# Replacements in a nanobody modelled against an NlpC/P60 protein

The target is a bacterial NlpC/P60 domain-containing protein.

Target sequence: MKRLNNMEASGISREEKIKKLIETAVSLIGRPYEYGAYLNPAADKKIAFDCSSFIQYIFGKVGMELPRSTILQAAAPGKEVSGKTGDEMMPGDVIFFEGNIGHYRHDLFPGRKIFVGHAGLFIGNNRIIHATNNVSVSGVVGQFLNELPAPPYNIVLIKRFF

Starting nanobody, numbered sequentially along the chain: EVQLVESGGGLVQPGGSLRLSCAASGFFLIIYDMSWVRQAPGKGLEWIGRIDLVATTNYNPSLKSLVTISRDNSKNTLYLQMNSLRAEDTATYYCARINYRYGSYYDIWGQGTTVTVSS

Computed backbone of the complex, before any changes:
Amino acid sequence: MKRLNNMEASGISREEKIKKLIETAVSLIGRPYEYGAYLNPAADKKIAFDCSSFIQYIFGKVGMELPRSTILQAAAPGKEVSGKTGDEMMPGDVIFFEGNIGHYRHDLFPGRKIFVGHAGLFIGNNRIIHATNNVSVSGVVGQFLNELPAPPYNIVLIKRFF
Amino acid sequence: EVQLVESGGGLVQPGGSLRLSCAASGFFLIIYDMSWVRQAPGKGLEWIGRIDLVATTNYNPSLKSLVTISRDNSKNTLYLQMNSLRAEDTATYYCARINYRYGSYYDIWGQGTTVTVSS
Repeated sequence: MKRLNNMEASGISREEKIKKLIETAVSLIGRPYEYGAYLNPAADKKIAFDCSSFIQYIFGKVGMELPRSTILQAAAPGKEVSGKTGDEMMPGDVIFFEGNIGHYRHDLFPGRKIFVGHAGLFIGNNRIIHATNNVSVSGVVGQFLNELPAPPYNIVLIKRFF
Repeated sequence: EVQLVESGGGLVQPGGSLRLSCAASGFFLIIYDMSWVRQAPGKGLEWIGRIDLVATTNYNPSLKSLVTISRDNSKNTLYLQMNSLRAEDTATYYCARINYRYGSYYDIWGQGTTVTVSS
């Protein structure tokens, strides 16, 4: 008897998982930002997000458990997307941005100078949805990727988890 | 194949109402801003309005009392509701997908559906 992969076992195609991921992300636009926000499994509800709890939540809705912290999400198993422009990105890719406080994680990225401080979901068409907090923008928002200021939005890694 | 297909056009009496549909295939409608545009016989293109990711709409001020844009993501379909139609609303109506990769432009158009407002 052939074992089903995660997509076959769920009965949902890759395309339907991507659609659900994006629909979930869009439904959260407007939710407030809160640094260190924790998903409350007992309360069943999420009122606020930080960048990595937002990613964790939306991927959980399509059956993928990602770690709580941004750097562990960046190190989680998945395809690394080689381009840093929109040419090779696909809807559903997670973009990881350089941090400004902390240390390179050589234990997670041997031989690489990678320090991650932020993450967001690429939804295609030059757009990202992310939970962010800066002087002009706070909460879960959609923004044009090419209009994000660098710093702090310097891309260091792009991952495709399914 | 990426496509937009408009439907729902036809003959309508002055003062009447009509809802046009724009069925999208080959892409998820939810990830694109979309516009409706019309062209009256012998005239240039006239922008009607736009709908964004969260269903916020912006309309041509001269038409905003006439029209409402909406979408149904489960059907991958965009709508244009038109009310209180007059003869000058006779036109071919197009939906168009907005590409933001290199600025803003319409990268995919439907073939159009014709609305005729006449007694």

All structures and outcomes described here are computed predictions rather than experimental measurements.

## Trial 1: tyrosine 100 to glutamine

Changing tyrosine 100 to glutamine is predicted to leave binding about the same. In the nanobody's CDR3 loop, Tyr100 lies against target Arg127 and Phe144, while its backbone hydrogen-bonds to target Asn125 and Asn126. Glutamine keeps the backbone bonds and Phe144 contact, trading Arg127 packing for another hydrogen bond to Asn125. The starting design remains the parent sequence, which changes only when a trial improves on it.

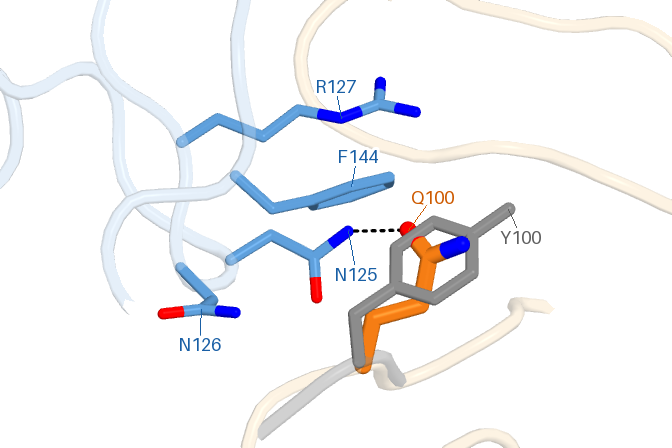
Tyrosine 100 (gray) to glutamine (orange), with target Asn125, Asn126, Arg127 and Phe144 in blue. Only one of the repeated predictions is pictured each time, with dashes for its possible hydrogen bonds; the discussion ignores those that don't recur across predictions.

## Trial 2: leucine 53 to methionine, tyrosine 100 to leucine

Modelling places leucine 53 to methionine with tyrosine 100 to leucine far below the parent sequence. Leu53, in CDR2, ordinarily rests on target Ile123 and Arg127. The variant has no reliable bound structure, and neither replacement can be blamed separately.

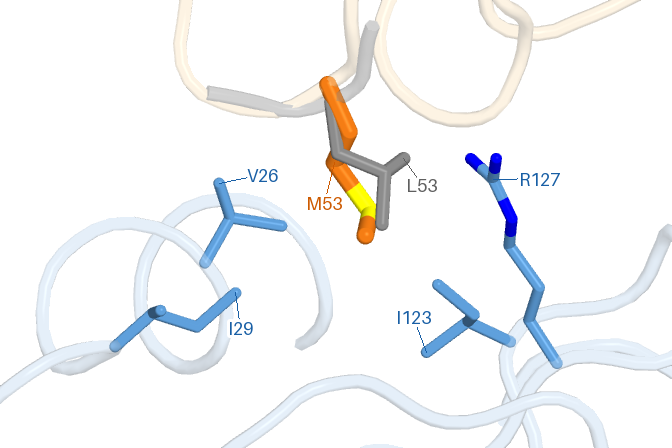
Leucine 53 to methionine, near target Ile123 and Arg127.

## Trial 3: aspartate 33 to tryptophan, leucine 53 to isoleucine

Relative to the parent sequence, aspartate 33 to tryptophan with leucine 53 to isoleucine is expected to bind far worse. Asp33, in CDR1, forms a salt bridge with target Arg127, which a bulky, uncharged indole cannot reproduce. That loss is a plausible cause, although the new contacts are uncertain and position 53 changes too.

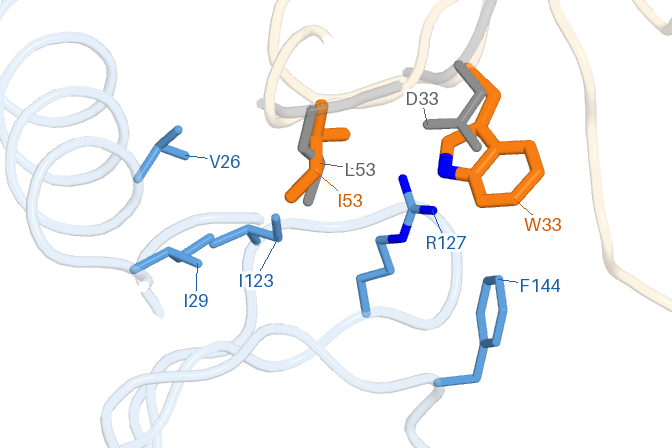
Aspartate 33 to tryptophan and leucine 53 to isoleucine, overlaid on the parent pose near target Ile123 and Arg127.

## Trial 4: tyrosine 100 to aspartate

Computed binding for tyrosine 100 to aspartate is essentially unaltered. Aspartate retains the backbone bonds and the contact with target Phe144, adding a hydrogen bond to target Asn125 and a salt bridge to Arg127. Losses elsewhere may offset these gains: nanobody Phe28 leaves target Glu15, and nanobody Ile98 loses its backbone bond to Asn125.

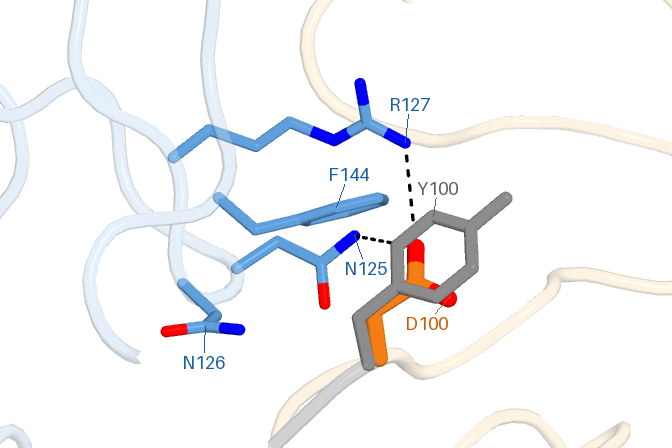
Tyrosine 100 to aspartate, with target Asn125, Arg127 and Phe144.

## Trial 5: leucine 53 to aspartate

Changing leucine 53 to aspartate seems to diminish predicted affinity sharply. No dependable complex emerges. Despite the positive charge of target Arg127, a carboxylate probably suits this position poorly, since it is costly to strip of water and removes leucine's nonpolar packing.

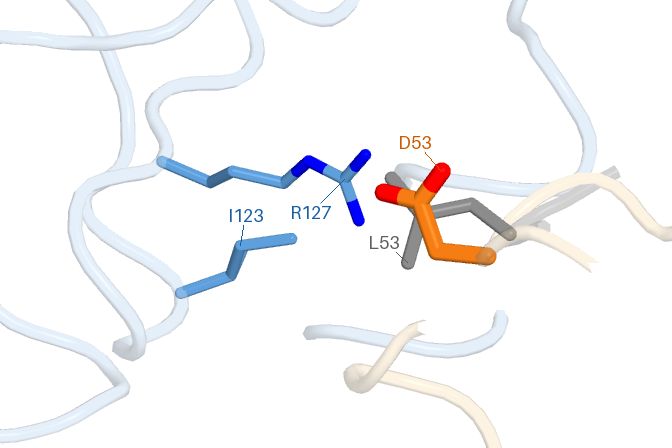
Leucine 53 to aspartate, overlaid on the parent pose beside target Ile123 and Arg127.

## Trial 6: isoleucine 31 to tryptophan

Changing isoleucine 31 to tryptophan is predicted to lower binding greatly. Ile31, in CDR1, fits against target Ile22 and Ile123, where a helix meets a strand. The variant cannot be placed with confidence, but the indole may simply be too large for this hydrophobic site.

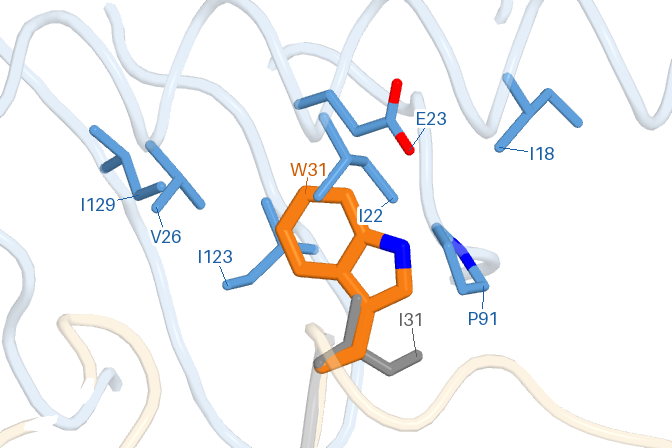
Isoleucine 31 to tryptophan, overlaid on the parent pose among target Ile22, Val26 and Ile123.

## Trial 7: valine 54 to leucine, tyrosine 100 to histidine

Modelling places valine 54 to leucine with tyrosine 100 to histidine roughly level with the parent sequence. In CDR2, leucine preserves valine's hydrophobic contact with target Ile29. His100 still engages target Asn125 and Phe144 but gives up Asn126 and Arg127, apparently at little net cost.

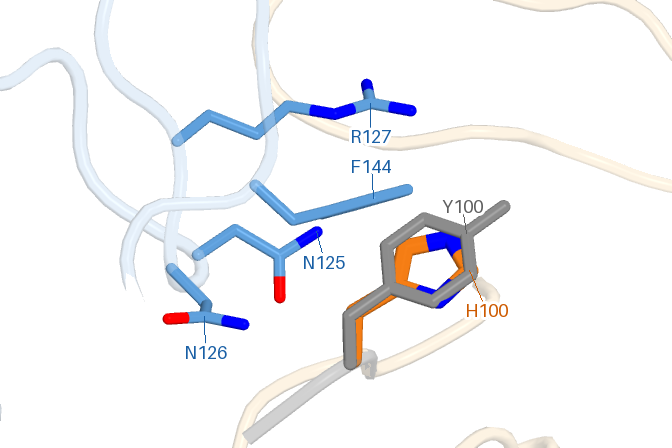
Tyrosine 100 to histidine, with target Asn125, Asn126, Arg127 and Phe144.

## Trial 8: arginine 101 to leucine

Relative to the parent sequence, arginine 101 to leucine is expected to bind about equally well. Arg101, in CDR3, forms a salt bridge with target Asp87, whereas leucine only grazes target Asn125. The bridge therefore appears dispensable.

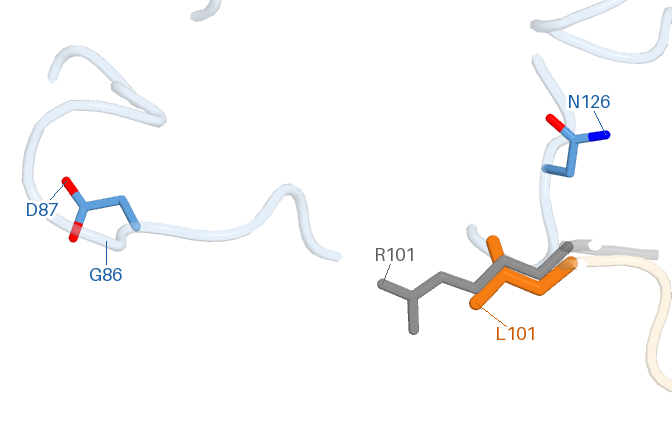
Arginine 101 to leucine, near target Asp87 and Asn126.

## Trial 9: isoleucine 31 to phenylalanine, isoleucine 98 to valine

Computed binding for isoleucine 31 to phenylalanine with isoleucine 98 to valine is much weaker. The bound arrangement is unresolved. Ile98, in CDR3, makes a backbone hydrogen bond to target Asn125, which valine could in principle keep. Crowding of target Ile22 and Ile123 by the ring is the likelier cause, by analogy with tryptophan.

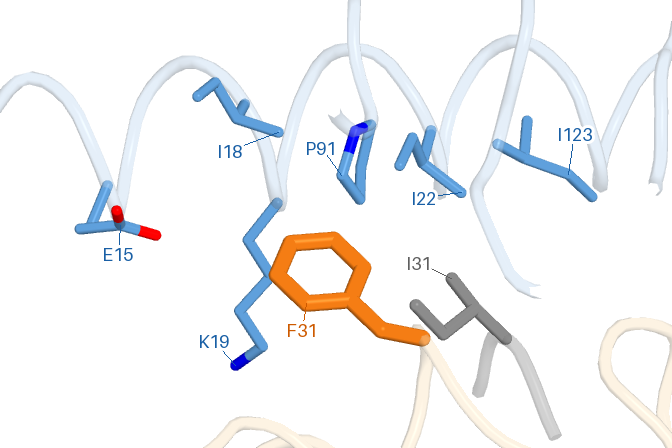
Isoleucine 31 to phenylalanine, near target Ile22, Pro91 and Ile123.

## Trial 10: isoleucine 30 to arginine

Changing isoleucine 30 to arginine seems to reduce modelled affinity severely. Ile30, in CDR1, lies along the target helix at Glu23 and Val26. Arginine could conceivably pair with that glutamate, yet no convincing complex forms, suggesting that compact nonpolar packing matters more here.

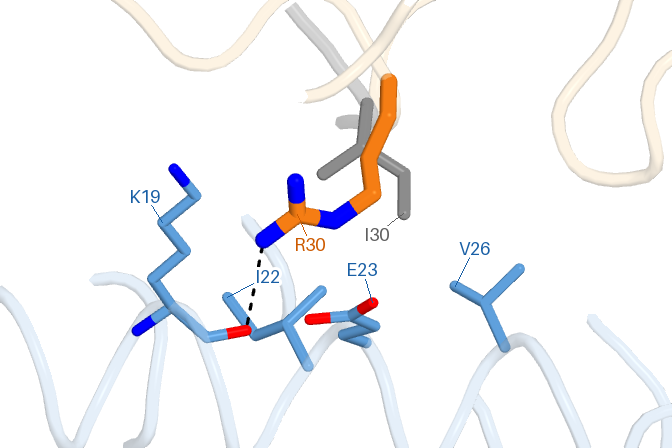
Isoleucine 30 to arginine, beside target Glu23 and Val26.

## Trial 11: phenylalanine 28 to tyrosine, isoleucine 98 to threonine

Introducing phenylalanine 28 to tyrosine with isoleucine 98 to threonine is predicted to lower binding. Phe28, in CDR1, covers Glu15, Ile18 and Lys19 of the target helix. Both replacements add a hydroxyl to a nonpolar position, but their effects cannot be separated and the new geometry is uncertain.

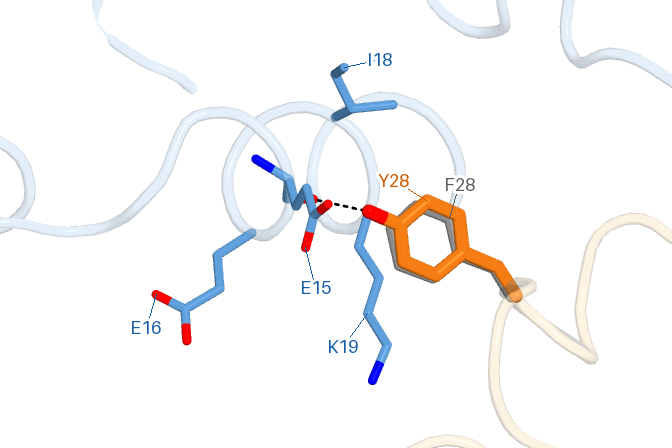
Phenylalanine 28 to tyrosine, with target Glu15, Ile18 and Lys19.

## Trial 12: arginine 101 to asparagine

Modelling places arginine 101 to asparagine above the parent sequence. The bridge to target Asp87 gives way to packing against target Asn125 and a hydrogen bond to the backbone of Asn126. Since leucine brings no gain, the benefit probably comes from the short amide fitting this loop rather than from removing the charge. This variant becomes the parent sequence.

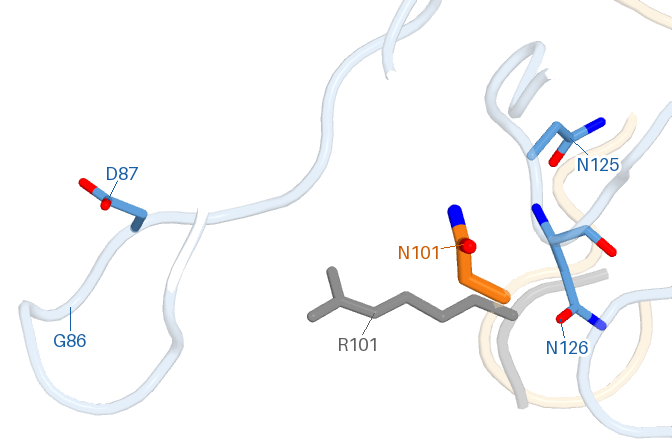
Arginine 101 to asparagine, with target Asp87, Asn125 and Asn126.

## Trial 13: phenylalanine 28 to tyrosine, tyrosine 100 to glutamine

Relative to the new parent sequence, phenylalanine 28 to tyrosine with tyrosine 100 to glutamine is expected to bind worse. Tyr28 gains hydrogen bonds to target Glu15 and packing against Ile18 and Ile22, while Gln100 hydrogen-bonds to target Asn125 and Arg127. These contacts do not explain the decline. Suspicion falls on Tyr28, which also appears in trial 11, because glutamine alone is neutral in the starting design.

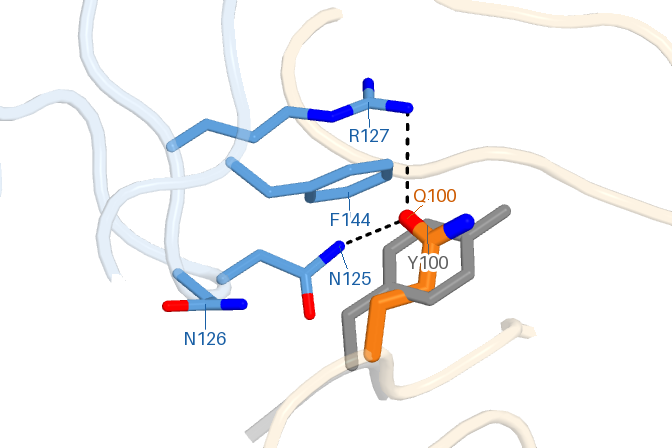
Tyrosine 100 to glutamine, beside target Asn125, Arg127 and Phe144.

## Trial 14: tyrosine 100 to asparagine

Computed binding for tyrosine 100 to asparagine is about unchanged. The smaller residue loses contact with target Arg127, keeps Phe144, and adds a hydrogen bond to Asn125 and a backbone bond to Asn126. Again the aromatic ring appears unnecessary, though the parent sequence stays as it is.

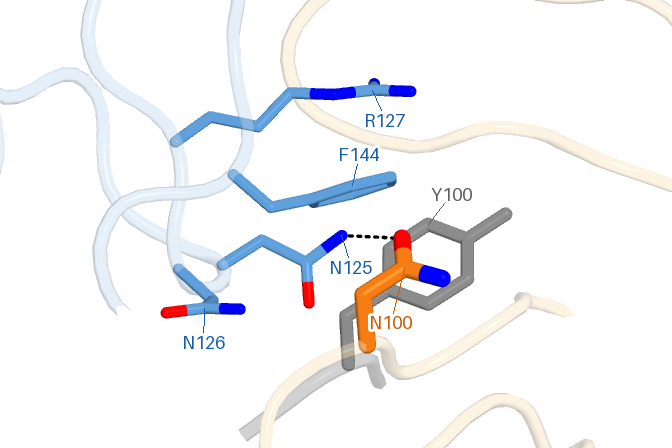
Tyrosine 100 to asparagine, with target Asn125, Asn126 and Phe144.

## Trial 15: leucine 53 to isoleucine, tyrosine 100 to asparagine

Combining leucine 53 to isoleucine with tyrosine 100 to asparagine seems to enhance predicted affinity greatly. Ile53 touches target Arg127 but no longer Ile123, while Asn100 makes backbone bonds to target Asn125 and Asn126 and rests against Phe144. The contacts offer no clear reason for so large a gain.

Because Asn100 alone is neutral, the improvement points to Ile53, either independently or together with Asn100. It also makes Trp33 the likelier liability in trial 3. Both replacements enter the parent sequence.

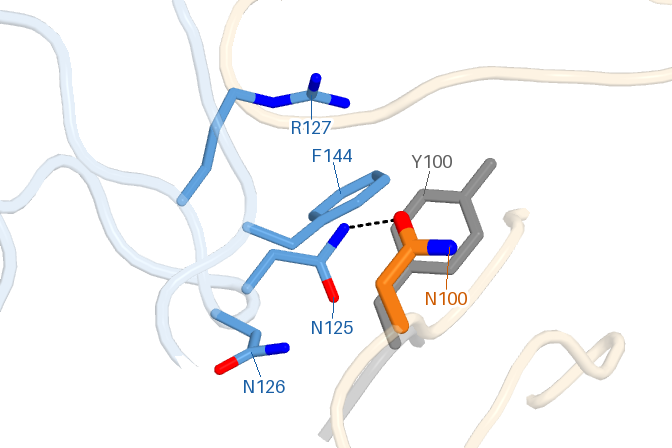
Tyrosine 100 to asparagine, among target Asn125, Asn126, Arg127 and Phe144.

## Trial 16: isoleucine 53 to arginine, isoleucine 98 to leucine

Introducing isoleucine 53 to arginine with isoleucine 98 to leucine is predicted to weaken binding drastically. Arginine would put a positive charge where isoleucine meets target Arg127, so repulsion is plausible. No trustworthy structure confirms this, and Leu98 may contribute.

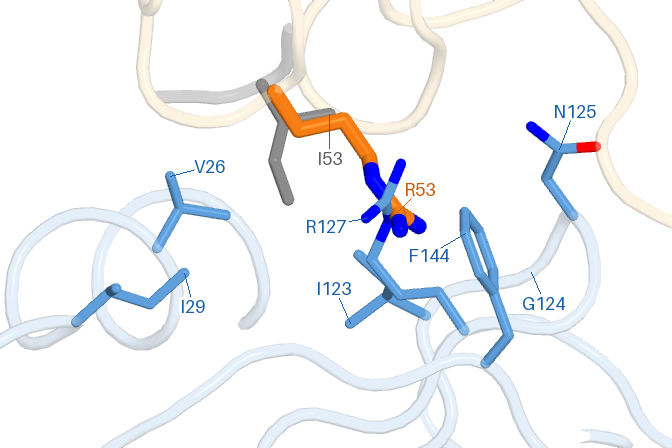
Isoleucine 53 to arginine, overlaid on the parent pose near target Ile123 and Arg127.

## Trial 17: phenylalanine 28 to tryptophan

Modelling places phenylalanine 28 to tryptophan above the parent sequence. The indole keeps the contacts with target Glu15, Ile18 and Lys19 and extends to Ile22. Tyrosine also reaches Ile22 in trial 13, so the advantage may lie in tryptophan's broader, largely nonpolar face rather than in that contact alone. The replacement is retained.

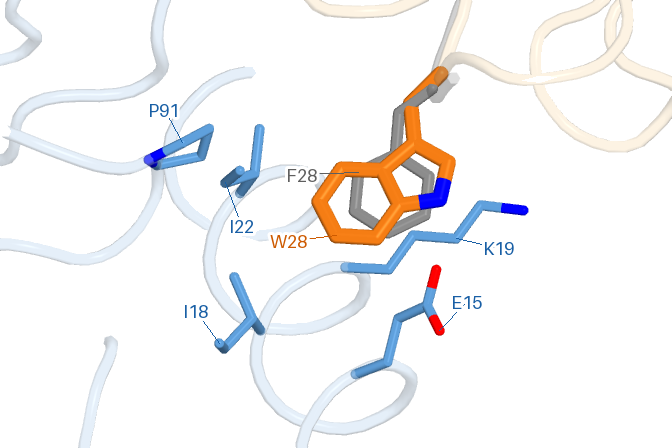
Phenylalanine 28 to tryptophan, with target Glu15, Ile18, Lys19 and Ile22.

## The resulting design

The best design overall carries Trp28, Ile53, Asn100 and Asn101, and is predicted to bind far better than the starting nanobody.

Final sequence: EVQLVESGGGLVQPGGSLRLSCAASGFWLIIYDMSWVRQAPGKGLEWIGRIDIVATTNYNPSLKSLVTISRDNSKNTLYLQMNSLRAEDTATYYCARINNNYGSYYDIWGQGTTVTVSS

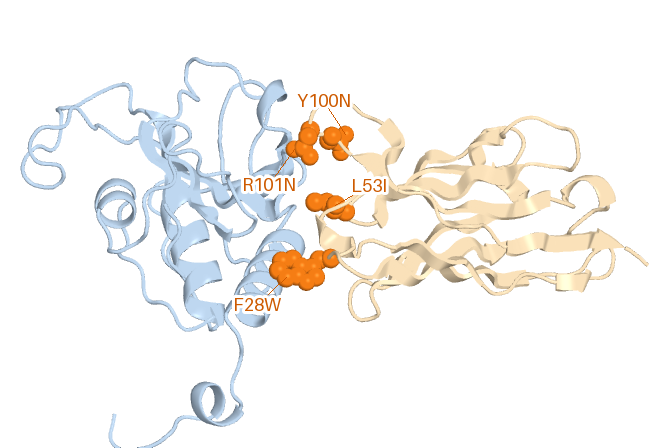
The final complex, with the target pale blue, the nanobody pale orange and the replaced side chains as orange spheres.

## What the predictions favor

Along the target helix, the predictions favor hydrophobic CDR1 residues of particular sizes: tryptophan at 28 and isoleucine at 30 and 31, although Ile31 contacts target Gly124 in the final model. They disfavor arginine at 30, aromatic bulk at 31 and probably tyrosine at 28.

Around target Arg127, they favor keeping the salt bridge from nanobody Asp33 and placing isoleucine at 53, where variants carrying either charge fare badly. Valine or leucine at nanobody position 54 covers target Ile29.

At the target's Asn125 and Asn126 loop, backbone hydrogen bonds from nanobody positions 98 and 100 carry the contact. Position 100 accepts several polar side chains, while isoleucine remains the safest choice at 98, whose replacements are only tested in pairs. Asparagine is preferred at 101, although it is not among the final model's interface contacts. Overall, the predictions favor well-fitted nonpolar side chains in CDR1 and CDR2 and short amides in CDR3, while extra hydrogen bonds or salt bridges do not reliably help.